Q: The target is a DUF5655 domain-containing protein from Actinomycetes, possibly a single domain of it: MAQQRPASAESTPEQVFSNSPERLRIYEAVGRALSGAVPATVHTTISQVAFRNRRGFAYVWNPRRHLKTDVPAVLSIVLPRRLESSRFKEIVHPSPGVWMHHLELRTVEDIDDEVAGWLEEAFAAAG

The starting nanobody, numbered sequentially, is: QVQLVESGGGLVQAGGSLRLSCAASGRIDSDLAMGWFRQAPGKEREFVAAISLSGGSTYYADSVKGRFTISRDNAKNTVYLQMNSLKPEDTAVYYCAAFILLLDDGILTILIAYWGQGTQVTVSS

A: All structures and binding outcomes here are computed, not measured.

Q: The binder's CDR3 Asp105 forms a salt bridge with target Arg54 and touches Arg55. Would Asp105Glu be preferred over the starting template?

A: No; neither is predicted to bind better. Glutamate keeps the Arg55 contact but loses the bridge, which seems dispensable.

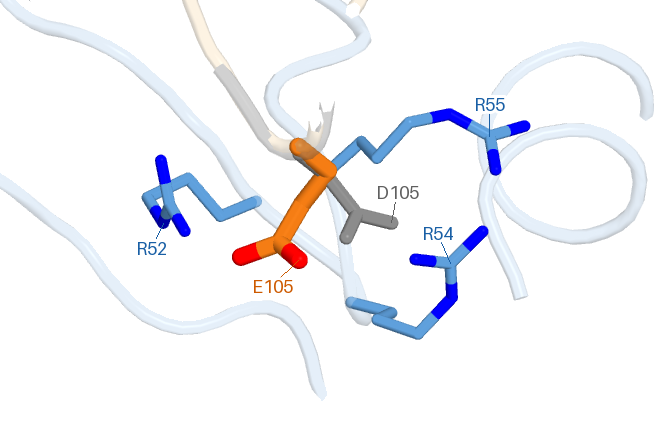
Asp105Glu near target Arg52, Arg54 and Arg55, with the old side chain gray, the new orange and the target blue. Dashes in these pictures mark polar contacts in a single prediction; the text counts only contacts that most of the models share.

Q: CDR3 Tyr114 touches target His66 and Leu67, hydrogen-bonding to the His66 backbone. Will Tyr114Thr bind worse?

A: No, about equally in the predictions. Threonine only grazes Leu67, so the ring appears unnecessary. The template stays.

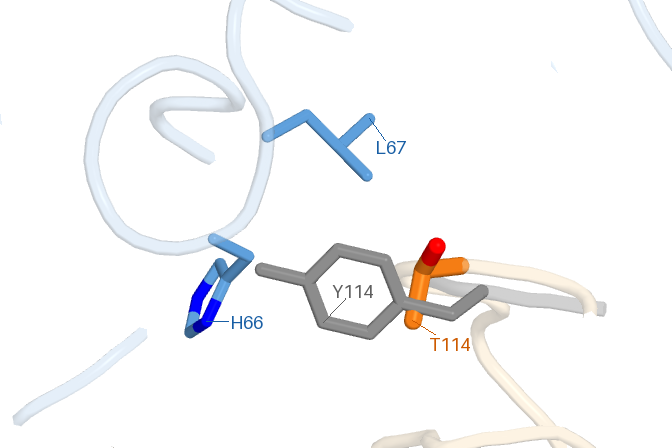
Tyr114Thr beside target His66 and Leu67.

Q: CDR1 Asp29 brushes target His66. Is Asp29Phe tolerated without loss of affinity?

A: No, predicted affinity falls. The mutant has no reliable pose, and so faint an original contact doesn't explain why.

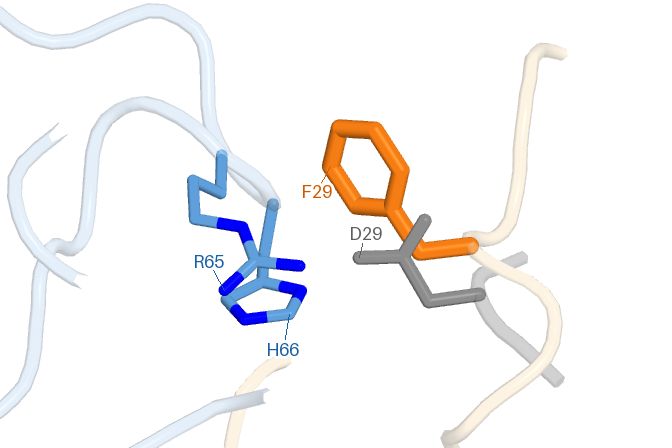
Asp29Phe laid onto the template's pose, near target Arg65 and His66.

Q: CDR3 Thr109 rests against target Tyr59 and Met100. Would Thr109Val be preferred?

A: Yes, it is predicted to bind better and becomes the template. Valine keeps those contacts, and binder Asp104 gains a hydrogen bond to Tyr59. A methyl in place of the hydroxyl probably suits this largely nonpolar strand surface.

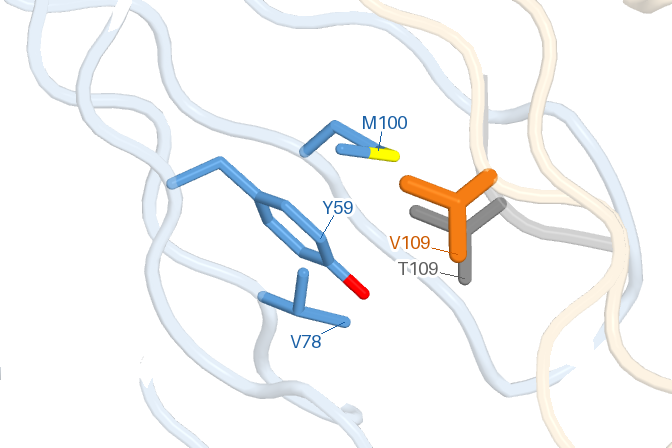
Thr109Val among target Tyr59, Val78 and Met100.

Q: Binder Asp29 now hydrogen-bonds to target His66, while in CDR3 Leu102 touches target Tyr59 and Ala113 touches His66. Will Asp29Phe, Leu102Tyr and Ala113Leu together bind worse?

A: No, about equally by prediction, so the template stays. Phe29 has no lasting contact, Tyr102 adds target Thr45 and a hydrogen bond to Arg52, and Leu113 also reaches Leu67. Gains and losses may cancel.

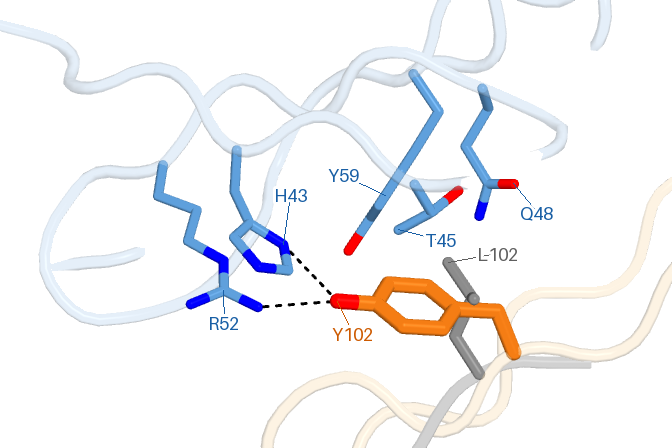
Leu102Tyr with target His43, Thr45, Gln48, Arg52 and Tyr59.

Q: CDR1 Leu32 lies against target His66. Is Leu32Asn tolerated?

A: No, modelled affinity drops. Asparagine hardly reaches His66, and new contacts elsewhere don't compensate. The histidine ring probably favors a nonpolar neighbor.

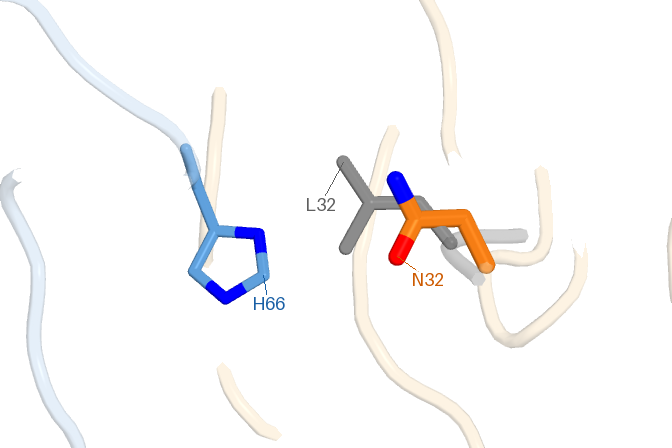
Leu32Asn beside target His66.

Q: Binder Asp29 bonds to target His66, and CDR3 Ile112 touches target Glu90. Binder Asp104 forms a salt bridge with target Arg52, touches Arg55, and hydrogen-bonds to Tyr59 and the Gly56 backbone. Would a mutant with Asp29Arg, Asp104Lys and Ile112Phe be preferred?

A: No, the template is predicted to bind far better. No dependable pose emerges. Lysine facing arginines could be repelled, but no substitution can be blamed individually.

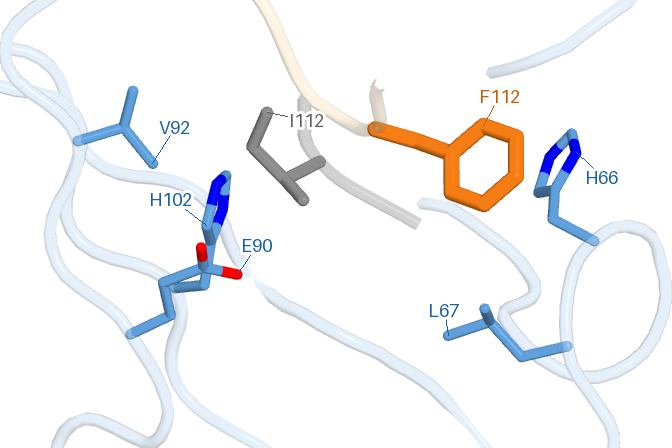
Ile112Phe with target His66, Leu67, Glu90, Val92 and His102.

Q: CDR2 Ser57 makes no consistent target contact. Will Ser57Asn bind worse?

A: No, computed binding is about equal. Asparagine also stays clear of the target, which probably explains the tie. Serine is kept.

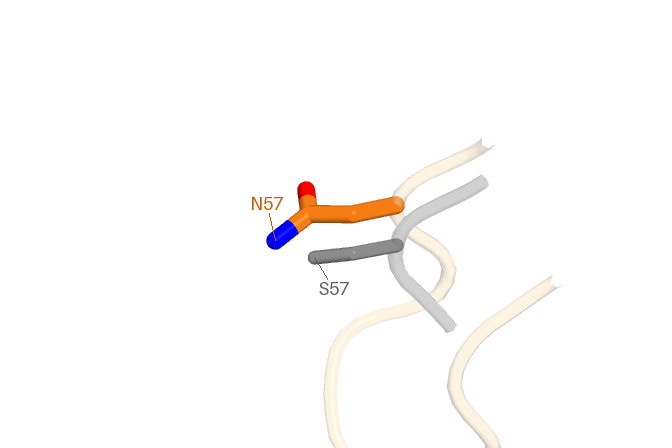
Ser57Asn, with no target residue close enough to draw.

Q: CDR3 Ile110 sits against target Pro94. Is Ile110Glu tolerated?

A: No, predicted affinity falls sharply. The mutant finds no convincing pose, plausibly because a charge is costly to bury against this nonpolar patch.

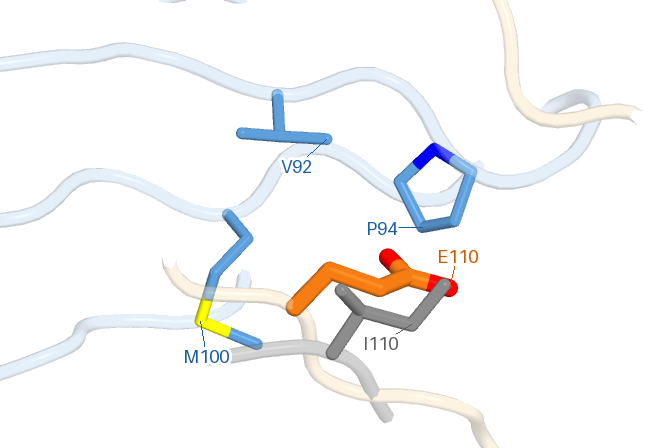
Ile110Glu near target Val92, Pro94 and Met100.

Q: Binder Asp29 bonds to target His66, CDR1 Asp31 forms a salt bridge with target Arg65, and binder Leu102 touches target Tyr59. Would Asp29Gln, Asp31Lys and Leu102Arg together be preferred?

A: No, the template is expected to bind better. Gln29 bonds to the target's Leu67 backbone, Lys31 loses the bridge, and Arg102 only skims target Thr45 and Gln48. Added positive charge may suit this arginine-rich surface poorly, though the effects aren't separated.

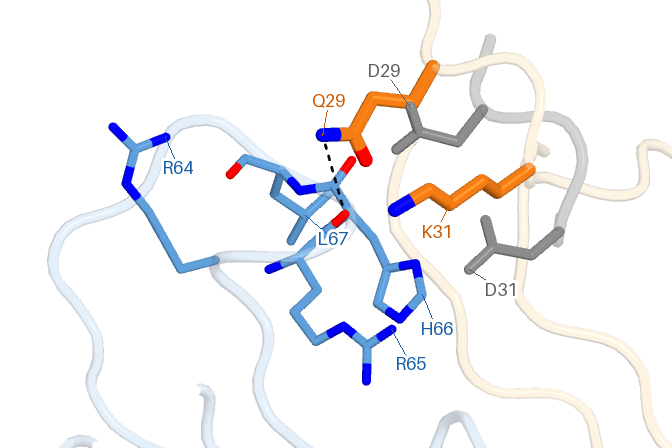
Asp29Gln and Asp31Lys near target Arg64, Arg65, His66 and Leu67, with the old binder laid onto the new pose.

Q: CDR2 Ser52 and Gly55 have no lasting target contacts, and binder Ala113 touches target His66. Will the mutant with Ser52Leu, Gly55Asp and Ala113Leu bind worse?

A: No, better, according to the predictions, and all three enter the template. The CDR2 residues remain unengaged, Leu113 spans target Trp61, His66 and Leu67, and the binder's Ile110 backbone gains a hydrogen bond to target His102. Leucine's wider nonpolar contact may help, but it isn't tested alone, and the earlier combination containing it only tied.

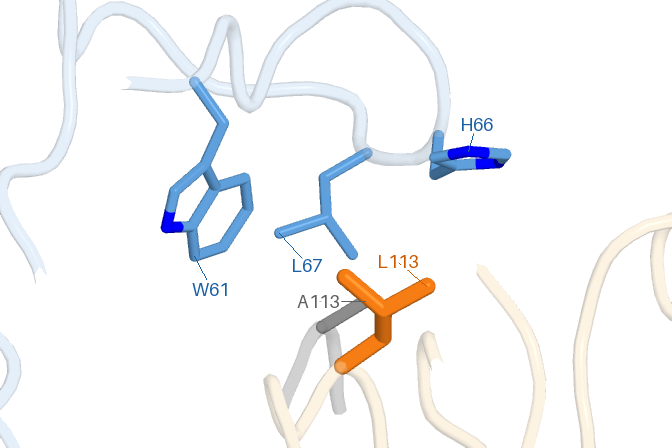
Ala113Leu against target Trp61, His66 and Leu67.

Q: Binder Asp104 still pairs with target Arg52 and hydrogen-bonds to Tyr59 and the Gly56 backbone. Is Asp104Gln tolerated?

A: No, affinity is predicted to decline. Glutamine holds on to Tyr59 but loses Arg52 and Gly56, suggesting that the short, charged side chain matters.

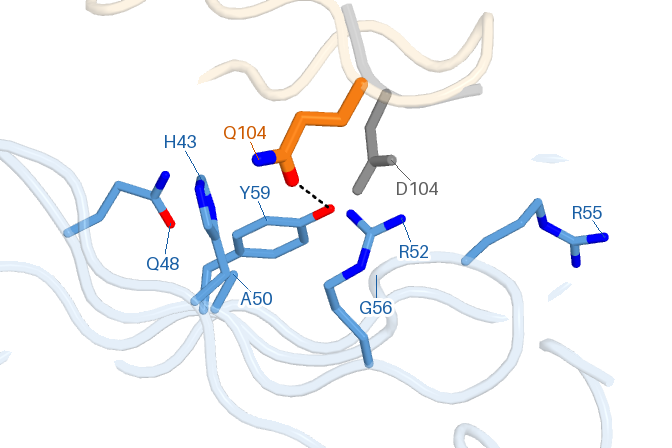
Asp104Gln with surrounding target residues, including Arg52, Arg55, Gly56 and Tyr59.

Q: Would Asp29Leu, replacing the CDR1 residue bonded to target His66, be preferred?

A: No; neither binds better in the model, and aspartate stays. Leucine leans on target Arg65 and His66, perhaps offsetting the lost hydrogen bond.

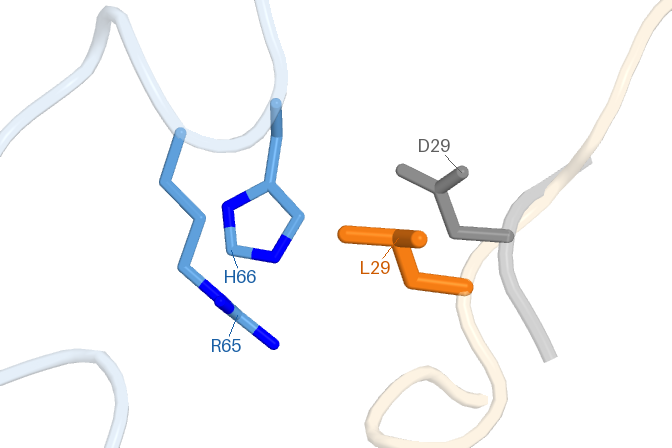
Asp29Leu beside target Arg65 and His66.

Q: Binder Leu32 touches target His66, binder Leu102 now meets target Gln48, and binder Leu113 covers target Trp61, His66 and Leu67. Will Leu32Phe, Leu102Phe and Leu113Ser together bind worse?

A: Yes, predicted binding is worse. Both phenylalanines keep their partners, and Phe102 adds target Tyr59, but Ser113 leaves its patch and scarcely reaches target Glu90. That lost packing is a plausible cause, though not an isolated one.

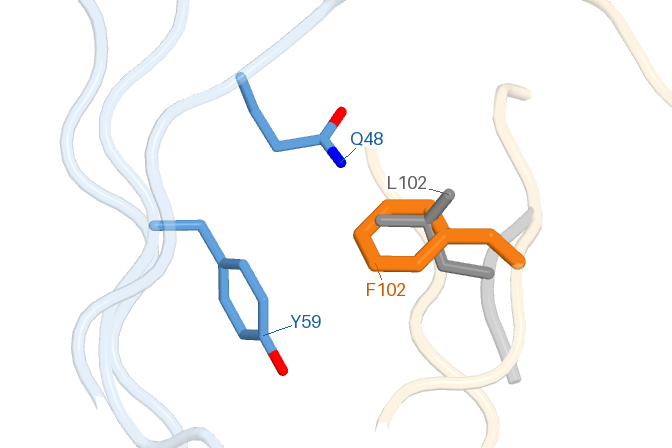
Leu102Phe near target Gln48 and Tyr59.

Q: CDR3 Leu111 contacts target Trp61 and His102. Is Leu111Gly tolerated?

A: Yes, and predicted affinity even improves greatly, making this the template. Glycine makes little contact itself, but CDR3 rearranges. Binder Ile100 meets target Trp61, Leu108 covers target Tyr59 and Met100, and Val109 moves to target Val92 and Pro94. Binder Ile110 settles against Tyr59 and Trp61, its backbone hydrogen-bonding to target Trp61, Ser76 and His102. Glycine's small size and flexibility probably let the loop fit more closely.

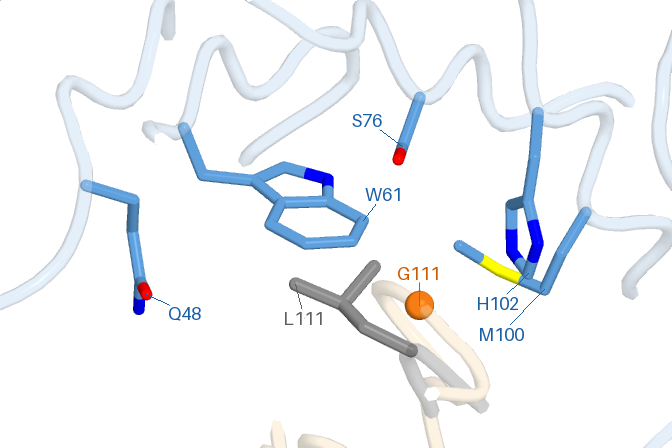
Leu111Gly with target Gln48, Trp61, Ser76, Met100 and His102.

Q: Which design is best overall?

A: This last mutant, carrying Ser52Leu, Gly55Asp, Thr109Val, Leu111Gly and Ala113Leu. It has a confidently modelled interface and is predicted to bind far better than the start.

Its sequence is: QVQLVESGGGLVQAGGSLRLSCAASGRIDSDLAMGWFRQAPGKEREFVAAILLSDGSTYYADSVKGRFTISRDNAKNTVYLQMNSLKPEDTAVYYCAAFILLLDDGILVIGILYWGQGTQVTVSS

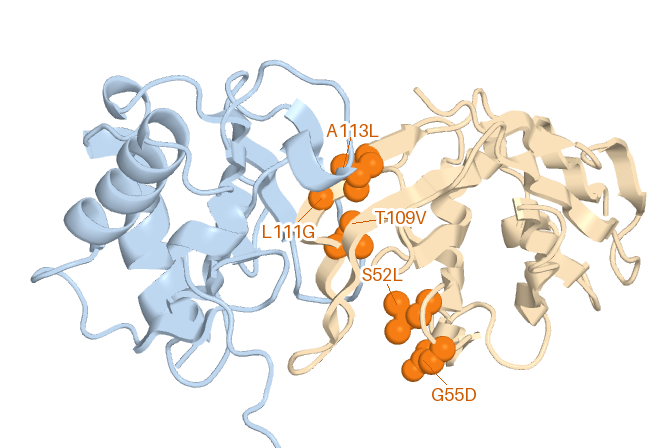
The final complex, with the target pale blue, the binder pale orange and side chains differing from the start as orange spheres.

Q: What does this target want from a binder?

A: The predictions favor a nonpolar CDR3 over the target's Tyr59, Trp61, Val92, Pro94 and Met100, with binder Leu108, Val109 and Ile110 making contact and Gly111 apparently giving them room. They favor aspartate at binder position 104, facing target Arg52, and nonpolar side chains around target His66, namely Leu32 and, less certainly, Leu113.

Binder Asp31 pairs with target Arg65, while framework Phe37, Glu44, Phe47 and Trp115 meet target Val92, Arg82, Pro94 and Glu90, respectively, though none is varied alone. Binder positions 57, 105 and 114 accept the substitutions tried, and position 29 accepts leucine but not phenylalanine on its own.

The predictions argue against glutamate at binder position 110, asparagine at 32, losing the acid at 104 and, judging only from combined mutants, positive charges near the target's arginines.